# Mutating a minibinder against a Natronorubrum cell surface glycoprotein

The target is a cell surface glycoprotein from Natronorubrum.

Target sequence: MGGVSRPALAQAQTEVDDDRAASASLEFAGDGVAVTDEFETESGPAVLEATHDGEGEFFVQAVSRDGGQTQSLLTQFGPFDGTTGTFIEEGTYAIYVDADGEWELHLSQPDVDEDDAETPPISVTNSGPGWLGPILFDDTTLVGGAHEGDGSFRVRVIPQDGDASDYVWDGGELVFHALGEFRGATSVHVNGIGYIDVAVDSEQVEWAIELE

Starting binder sequence: NRYARRRFNRAKRRFKDLRADVKDFLDTNKDPEAQFKVFPRYQVVKLIYDEIEVLMDLIEDPGVTRRKLREYVDDLNDKVDKLDDLIDKVDKLM

Folding the sequences together gives this model.
């Protein structure tokens, strides 16, 4: 039964222009295992900014309180400082944190107009976990990716508007999943406003995303 | 590599059985405390299994060198052993 504040969350992106709409946001903090008060969601992206200073498990879940499906927001071992996102179904949830240290969470759901989304061509190079968007996807959008390290490279596209049954179990559309060095490109099924989540195994691993 | 394929096929069968069991468990136990312990640990199993699938693609690439094949098979063994241990842990929670 902790206190919850609702600051506006500004979406921070390294190379993507950002006329972001303010969205309702939730703040939670704790040390170790915790459960938050309930909150309500809309179907669409859920964006989590998180920090954790522990060396063990750091699992963050949105657990359904109204018979829906629980969504994993973050599955991490050790310290973390970053932004990630997934697709969440409309419903009532509480955040369950399984952690081995101090942590902070900021959770929000972006909902922007097409005028505020960036259109390809877009090129982003960065290292560590990445969150990109809002981006306007269409039938011709080609997503290119490159990964310059050891370990896992996973890239998902999360639509702002989509049928929940298509996205909730996987948290979006998987675009790339590779081990080690990788370069490739593919089209995606998302059409409309979407976001890209880039998951890599360490803060030092470099990657590039190119949209054309 | 017949050895790697045999290890993979067993891991795949065990993972699919766990996935079905977890789905049934979560569908019948809407208690948030039950979900809290099972679901994230199942997600870790799923991540490891997904890595095993990628690793099998690397092992079965006709261009794989003998040195890389040895490295990949060693990695597969480690991941399958970890998968088996984690599956056992999730089963105990259910």
């Amino acid at each position: 039964m902790g206190g919850v504040s609702r600051p506006a969350l500004a979406q921070a992106q390294t190379e993507v222009d950002d006329d972001r709409a303010a969205s309702a946001s939730l703040e939670f903090a704790g040390d170790g295992v915790a459960v938050t008060d309930e909150f309500e969601t809309e179907s669409g992206p859920a964006v989590l900014e998180a920090t954790h200073d522990g060396e063990g498990e750091f699992f963050v879940q949105a657990v359904s309180r109204d018979g829906g499906q629980t969504q994993s927001l973050l599955t991490q071992f050790g310290p973390f400082d970053g932004t990630t996102g997934t697709f969440i179904e409309e419903g009532t949830y509480a955040i369950y944190v399984d952690a081995d240290g101090e942590w902070e969470l900021h959770l929000s759901q972006p909902d922007v107009d097409e005028d505020d989304a960036e259109t390809p061509p877009i090129s982003v190079t960065n290292s560590g976990p990445g969150w990109l968007g809002p981006i306007l996807f269409d039938d011709t959008t080609l997503v290119g990716g490159a990964h310059e390290g050891d370990g896992s490279f996973r890239v998902r596209v999360i639509p702002q508007d989509g049928d929940a049954s298509d996205y909730v179990w996987d948290g979006g559309e998987l675009v790339f999943h590779a081990l080690g060095e990788f370069r490739g490109a593919t089209s995606v099924h998302v059409n409309g406003i979407g976001y890209i989540d880039v998951a890599v195994d360490s803060e030092q691993v470099e990657w590039a995303i190119e949209l054309e | 590599n017949r050895y790697a394929r045999r290890r993979f096929n067993r891991a795949k069968r065990r993972f699919k059985d766990l996935r079905a069991d977890v789905k049934d468990f979560l569908d019948t136990n809407k208690d948030p405390e039950a979900q809290f312990k099972v679901f994230p640990r199942y997600q870790v199993v799923k991540l490891i299994y997904d890595e095993i699938e990628v690793l099998m693609d690397l092992i079965e690439d006709p261009g794989v060198t003998r040195r890389k094949l040895r490295e990949y098979v060693d990695d597969l063994n480690d991941k399958v052993d970890k998968l088996d241990d984690l599956i056992d842990k999730v089963d105990k929670l259910m």

All structures and binding effects described here are computed, and none has been measured.

## Design 1: P32->W + F36->V + P40->L

The starting binder is the first reference. On its second helix, P32 touches target R65 and P40 meets target F59 and Q61. F36 lies against target V33, Y96, V97 and D98, with a backbone hydrogen bond to Q61.

These mutations are expected to reduce affinity sharply, and no reliable binding mode emerges. Losing the broad F36 ring is one possible cause.

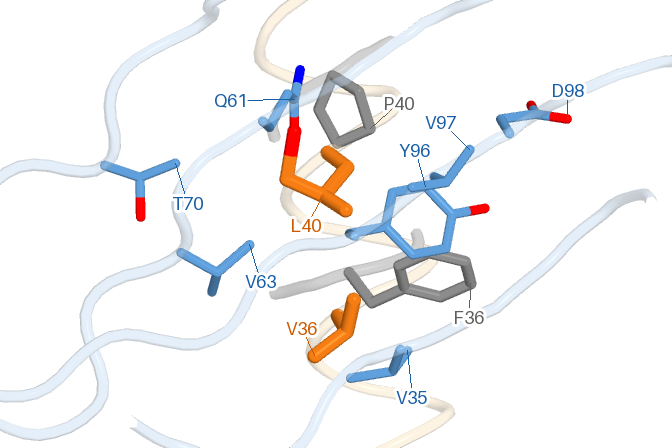
F36->V and P40->L near target Q61, Y96, V97 and D98, with old side chains gray, new ones orange and target residues blue. Throughout, dashed lines are the polar contacts of just the one model drawn; only those that persist from model to model count as bonds in the text.

## Design 2: R41->Y + K46->F + L47->K

Binder R41 forms salt bridges with target E57 and D98 and rests on F59. K46 grazes target D170, and L47 leans on target R154.

A large loss of affinity is predicted, with the binder's placement uncertain. Tyrosine cannot form the salt bridges, and lysine may repel target R154.

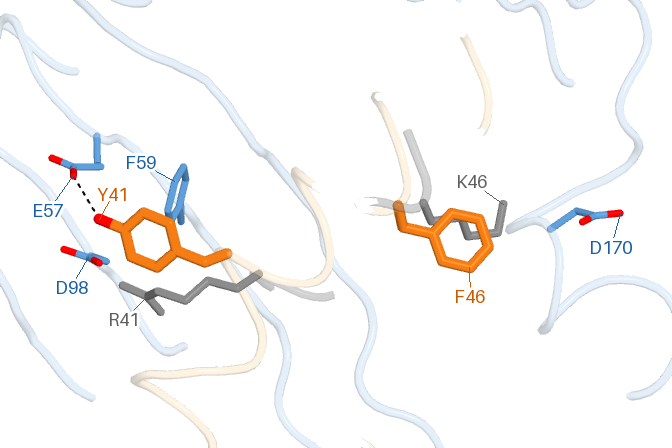
R41->Y and K46->F with target E57, F59, D98 and D170.

## Design 3: E33->L + D50->R + L55->F

Binder E33 skims target Y96, while D50 and L55 touch target H177 and L179, respectively.

Expected affinity falls steeply. Without a dependable model of the complex, contacts cannot explain why.

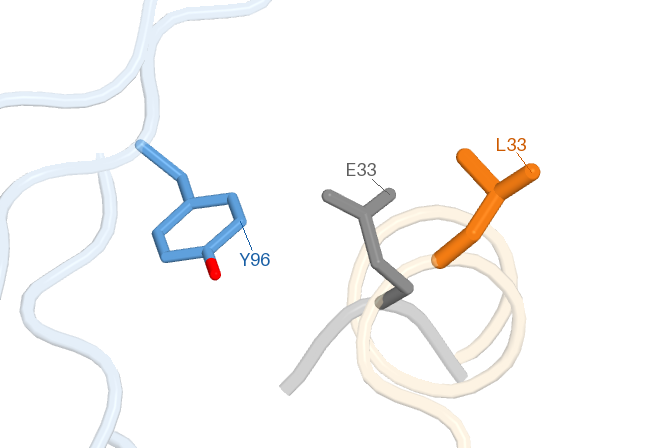
E33->L beside target Y96, overlaid on the reference pose.

## Design 4: V44->T

Binder V44 sits against two target rings, F59 and F77.

The mutation is expected to reduce affinity. Threonine keeps the F77 contact but loses F59. It resembles valine in shape, so its hydroxyl is probably too polar for this aromatic patch.

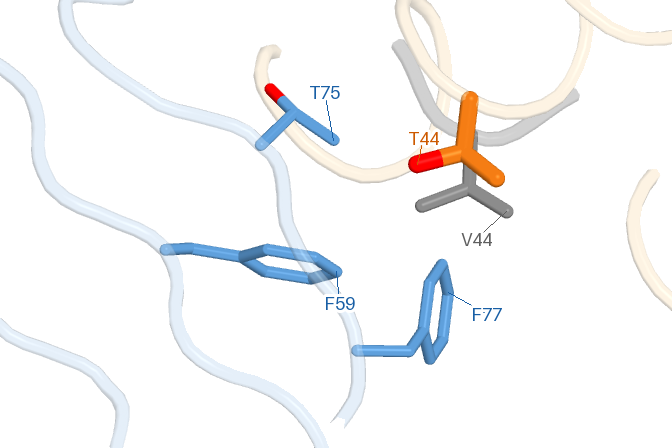
V44->T with target F59, T75 and F77.

## Design 5: L55->Y

Binder L55 contacts only target L179.

Predicted affinity is essentially unchanged, and the reference stays. Tyrosine touches the same leucine, suggesting that this position has spare room but little more to gain.

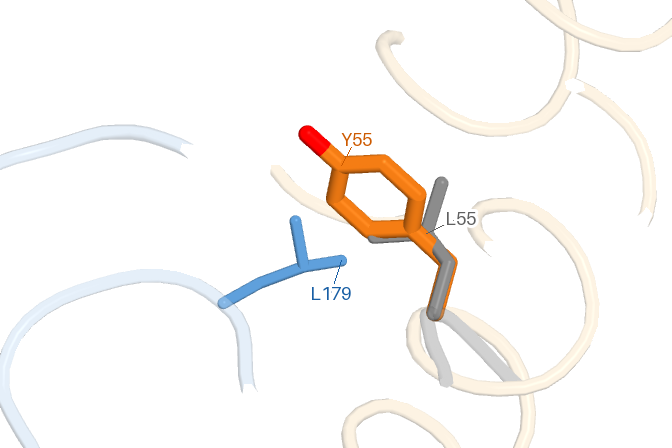
L55->Y beside target L179.

## Design 6: Q35->H + Q43->M + E51->D

Binder Q35 hydrogen-bonds to target T70, Q43 rests on target S72, and E51 lies against target L179.

Together the mutations are expected to enhance affinity greatly, and this design becomes the reference. H35 keeps the T70 bond, while M43 only brushes target S72 and T75. D51 retains L179 and adds hydrogen bonds to target S152 and H177 and a salt bridge with R154. Binder L47 also gains a backbone hydrogen bond to target R154.

Aspartate is one carbon shorter than glutamate, which seems to place its carboxylate within this polar cluster. That is a plausible source of the gain, although none of the three mutations is tested alone.

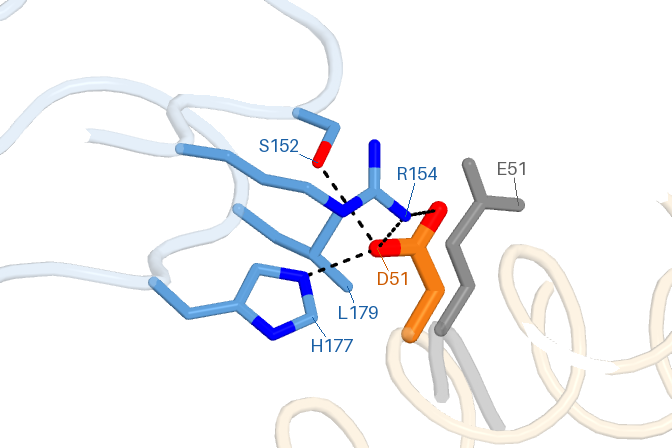
E51->D with target S152, R154, H177 and L179.

## Design 7: F39->L

Binder F39 spans target T70, Q71, S72 and W169.

Leucine is expected to reduce affinity. It reaches only T70, and binder P32, H35 and L47 each lose a contact too. Hydrophobicity alone appears insufficient without the reach of the ring.

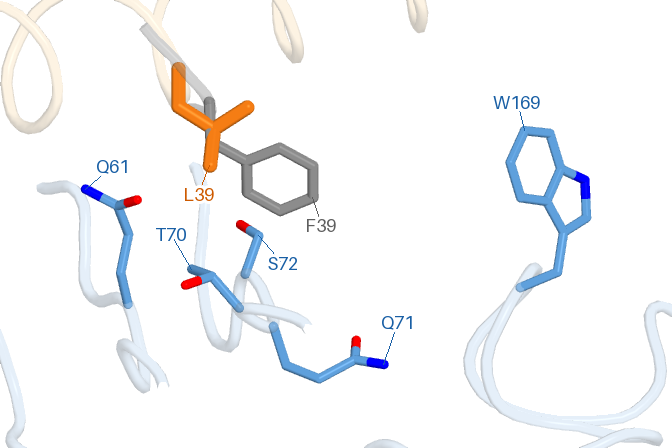
F39->L with target T70, Q71, S72 and W169.

## Design 8: E33->I + Y42->M + M43->Q

All three binder residues make light contacts: E33 with target Y96, Y42 with target W169, and M43 with target S72 and T75.

The prediction is for lower affinity. I33 and M42 find no lasting partner, Q43 just reaches target S72, and binder P32, H35 and F39 each shed a contact. Several small losses may be adding up.

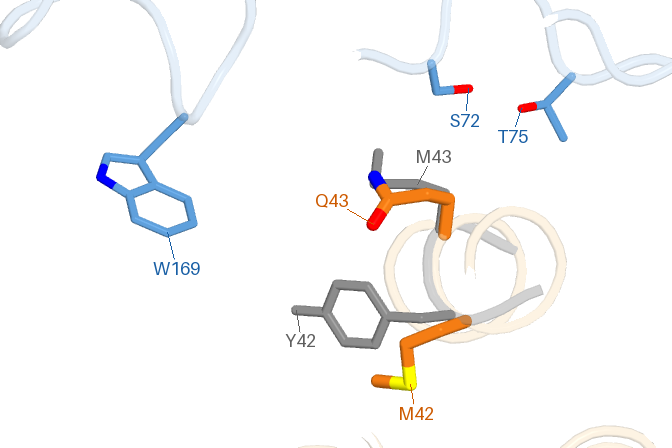
M43->Q and Y42->M with target S72, T75 and W169.

## Design 9: M56->I

Binder M56 has no persistent contact with the target.

No appreciable change in affinity is expected, so the mutation is not kept. Isoleucine also stays clear of the target. The bond from binder H35 to target T70 disappears, suggesting that it contributes little.

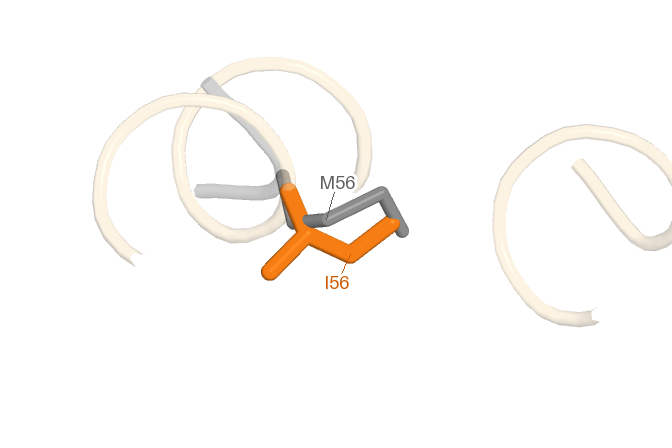
M56->I, with no target residue close enough to draw.

## Design 10: F39->T + R41->Y + D50->Q

Binder F39 covers target T70, Q71, S72 and W169, R41 pairs with target E57 and D98, and D50 now only grazes target H177.

This combination is expected to reduce affinity severely and yields no trustworthy complex. Removing both a broad ring and the salt bridges is a likely explanation.

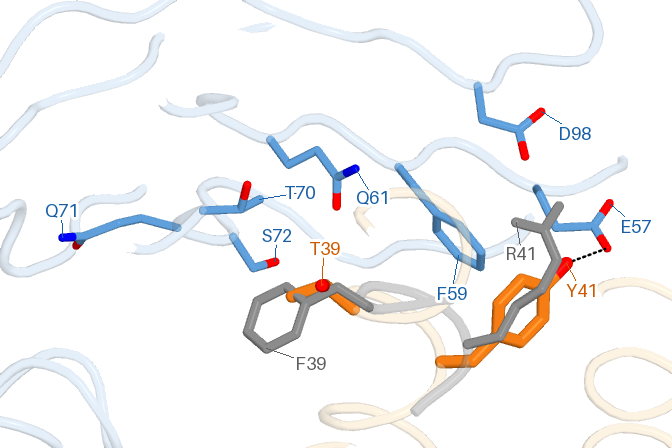
F39->T and R41->Y with target E57, F59, T70, Q71, S72 and D98.

## Design 11: D51->Y

Binder D51 bonds with target S152, R154 and H177 and touches L179.

This one mutation causes a large drop in predicted affinity, leaving the binding mode unresolved. Bulky, neutral tyrosine presumably cannot replace a compact carboxylate, supporting a central role for D51.

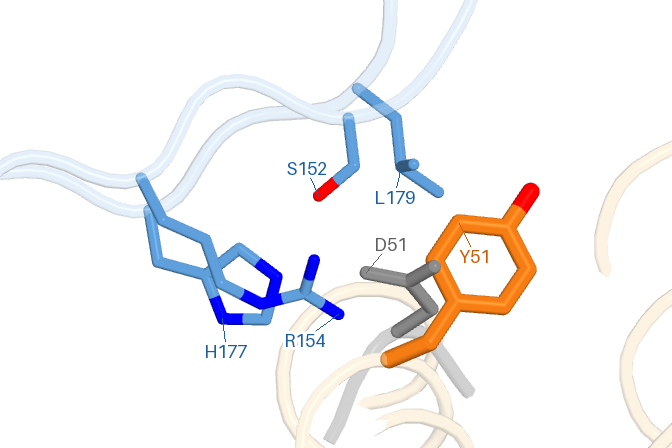
D51->Y with target S152, R154, H177 and L179, overlaid on the reference pose.

## Design 12: P32->T

In the reference, binder P32 rests on target Y96.

Affinity is expected to stay about level, and proline is retained. Threonine makes no stable contact, while binder F36 trades target V33 and V97 for V63. Position 32 therefore looks peripheral.

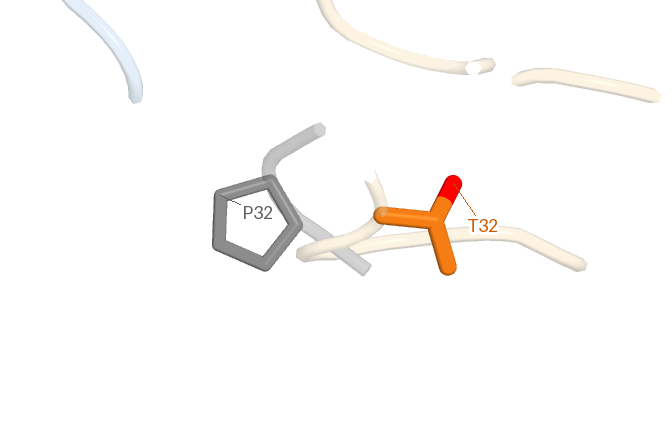
P32->T, with the reference binder overlaid on the new pose and no target residue close enough to draw.

## Design 13: P40->S

Binder P40 lies within the second helix, against target F59 and Q61.

Serine is expected to enhance affinity, making this design the reference. S40 keeps the F59 contact. Binder F36 gives up target V33 and its backbone bond to Q61, but now packs against F59 and Q61. On the first helix, K23 reaches target W169. Proline lacks the amide hydrogen that helices use for bonding, so replacing it may let the helix settle more closely.

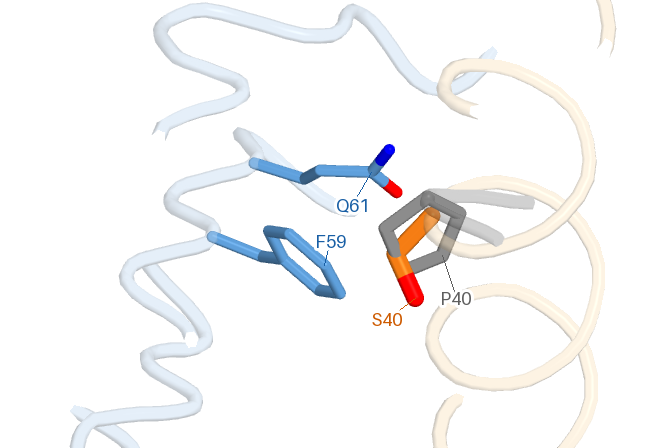
P40->S with target F59 and Q61.

## Design 14: Y42->L + M43->Q + V44->I

Binder Y42 now packs against target W169, M43 against target S72, and V44 against target F59 and F77.

A much lower affinity is predicted. L42 loses W169, Q43 keeps S72, and I44 adds target T75. Binder K23 also loses target W169, while F36 and F39 each drop a contact. Weaker packing around the tryptophan, or crowding by isoleucine, could be responsible.

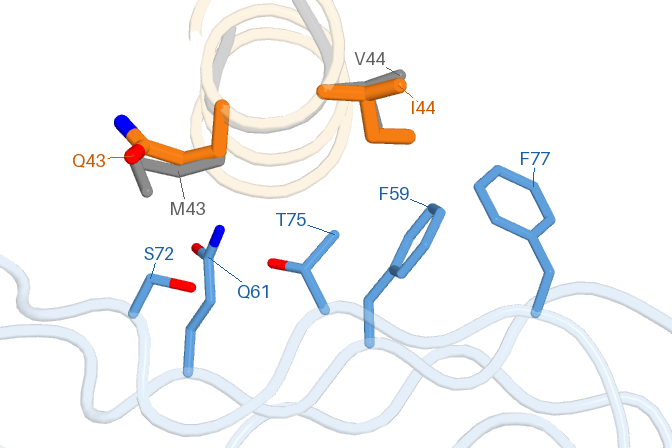
V44->I and M43->Q with target F59, S72, T75 and F77.

## Design 15: R19->A + F36->I + L47->V

Binder R19, on the first helix, grazes target W169. F36 contacts target F59, Q61, V63, Y96, V97 and D98. L47 touches target T75 and R154, with a backbone bond to the latter.

The set is expected to reduce affinity substantially. A19 has no steady contact, I36 keeps only target Y96 and D98, and V47 scarcely reaches target R154. The binder shifts, and its K23 and F39 leave target W169. The smaller side chains probably underfill the interface.

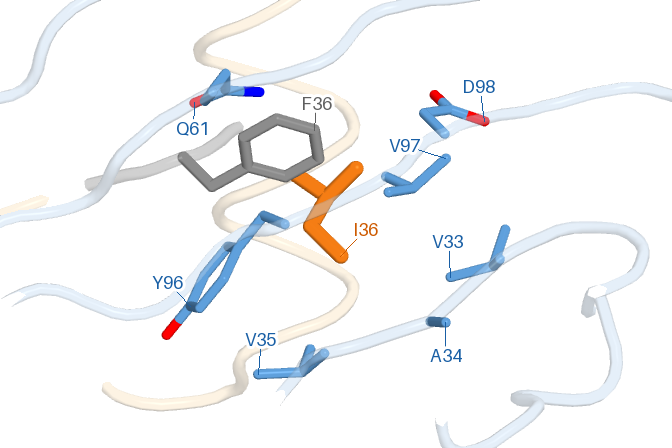
F36->I with target Q61, Y96, V97 and D98.

## Design 16: S40->G

Binder S40 sits against target F59.

With glycine, expected affinity falls sharply. G40 only skims target F59 and Q61, and binder F36 and F39 lose F59 and Q61, respectively. Removing proline is thus not enough: this position seems to need a small side chain, and glycine's flexibility may also loosen the helix.

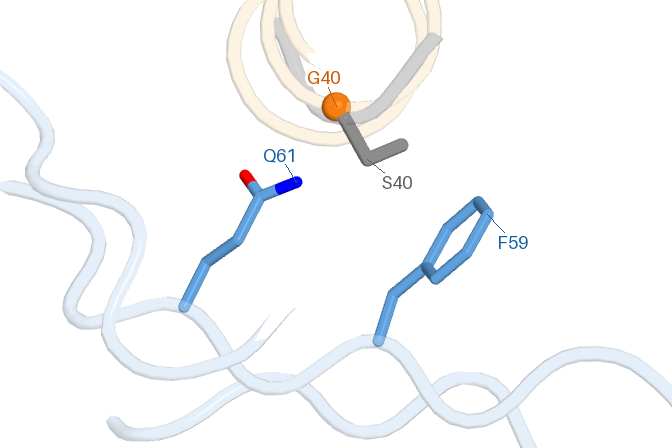
S40->G with target F59 and Q61.

## Design 17: E33->R

Binder E33 makes only glancing contact with target Y96.

The charge reversal is expected to leave affinity much the same and is not adopted. Arginine touches Y96 just as lightly, so charge here probably matters little.

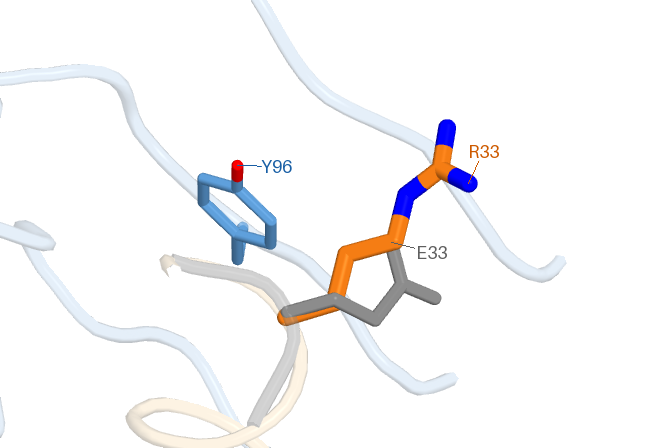
E33->R beside target Y96.

## Design 18: K23->E + F39->E + R41->Y

Binder K23 touches target W169, and F39 covers target Q61, T70, Q71, S72 and W169. R41 forms salt bridges with target E57 and D98.

These mutations are expected to reduce affinity greatly. E23 loses its contact, and E39 barely reaches target Q61 and T70. Y41 hydrogen-bonds to target E57 and rests on F59, but both salt bridges are gone. A new bridge from binder K37 to target D98 does not compensate. Besides removing packing, the changes make the binder more negative, which likely suits this acidic target poorly.

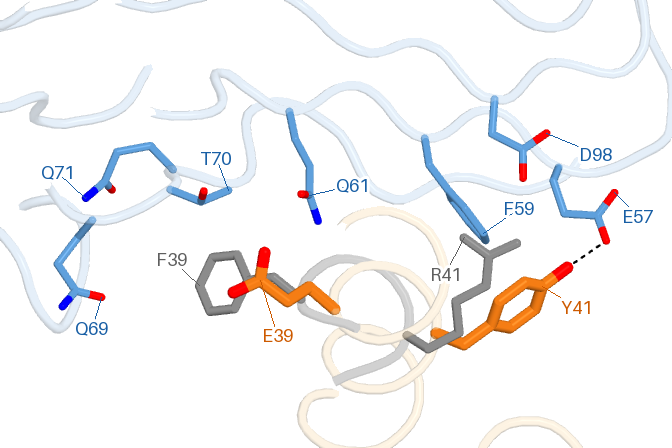
F39->E and R41->Y with target E57, F59, Q61, T70 and D98.

## What the target wants from a binder

The best binder is design 13, which carries Q35->H + P40->S + Q43->M + E51->D. Its modelled interface is confident, and its expected affinity is far above that of the starting binder.

Final sequence: NRYARRRFNRAKRRFKDLRADVKDFLDTNKDPEAHFKVFSRYMVVKLIYDDIEVLMDLIEDPGVTRRKLREYVDDLNDKVDKLDDLIDKVDKLM

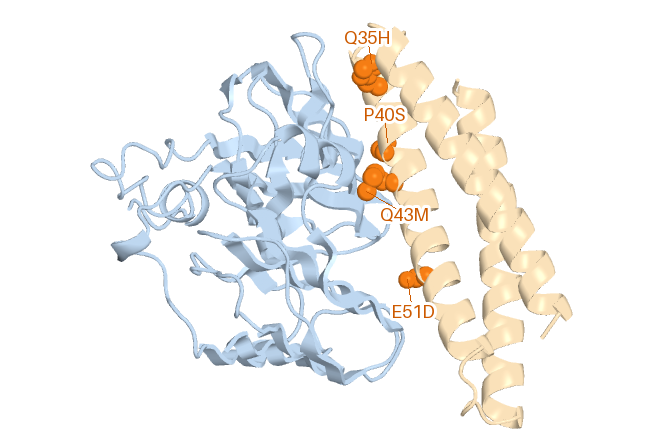
The final complex, with the target pale blue, the binder pale orange and side chains that differ from the start as orange spheres.

The predictions favor a binder whose second helix carries most of the interface. Single mutations support a broad aromatic ring at binder position 39, a small serine at 40 and a nonpolar valine at 44, the last two facing target F59. They also support a short acid at 51, bonded to target S152, R154 and H177.

Contacts and combined mutations suggest, less directly, keeping binder F36 against the target surface around Y96, R41 between target E57 and D98, and L47 against target R154. Binder K23 and Y42 add packing on target W169. Binder positions 32, 33, 55 and 56 each tolerate a substitution without a predicted gain.

The predictions argue against shrinking the binder's phenylalanines, removing its R41 charge, or placing proline or glycine at 40, a polar group at 44 or a bulky neutral residue at 51.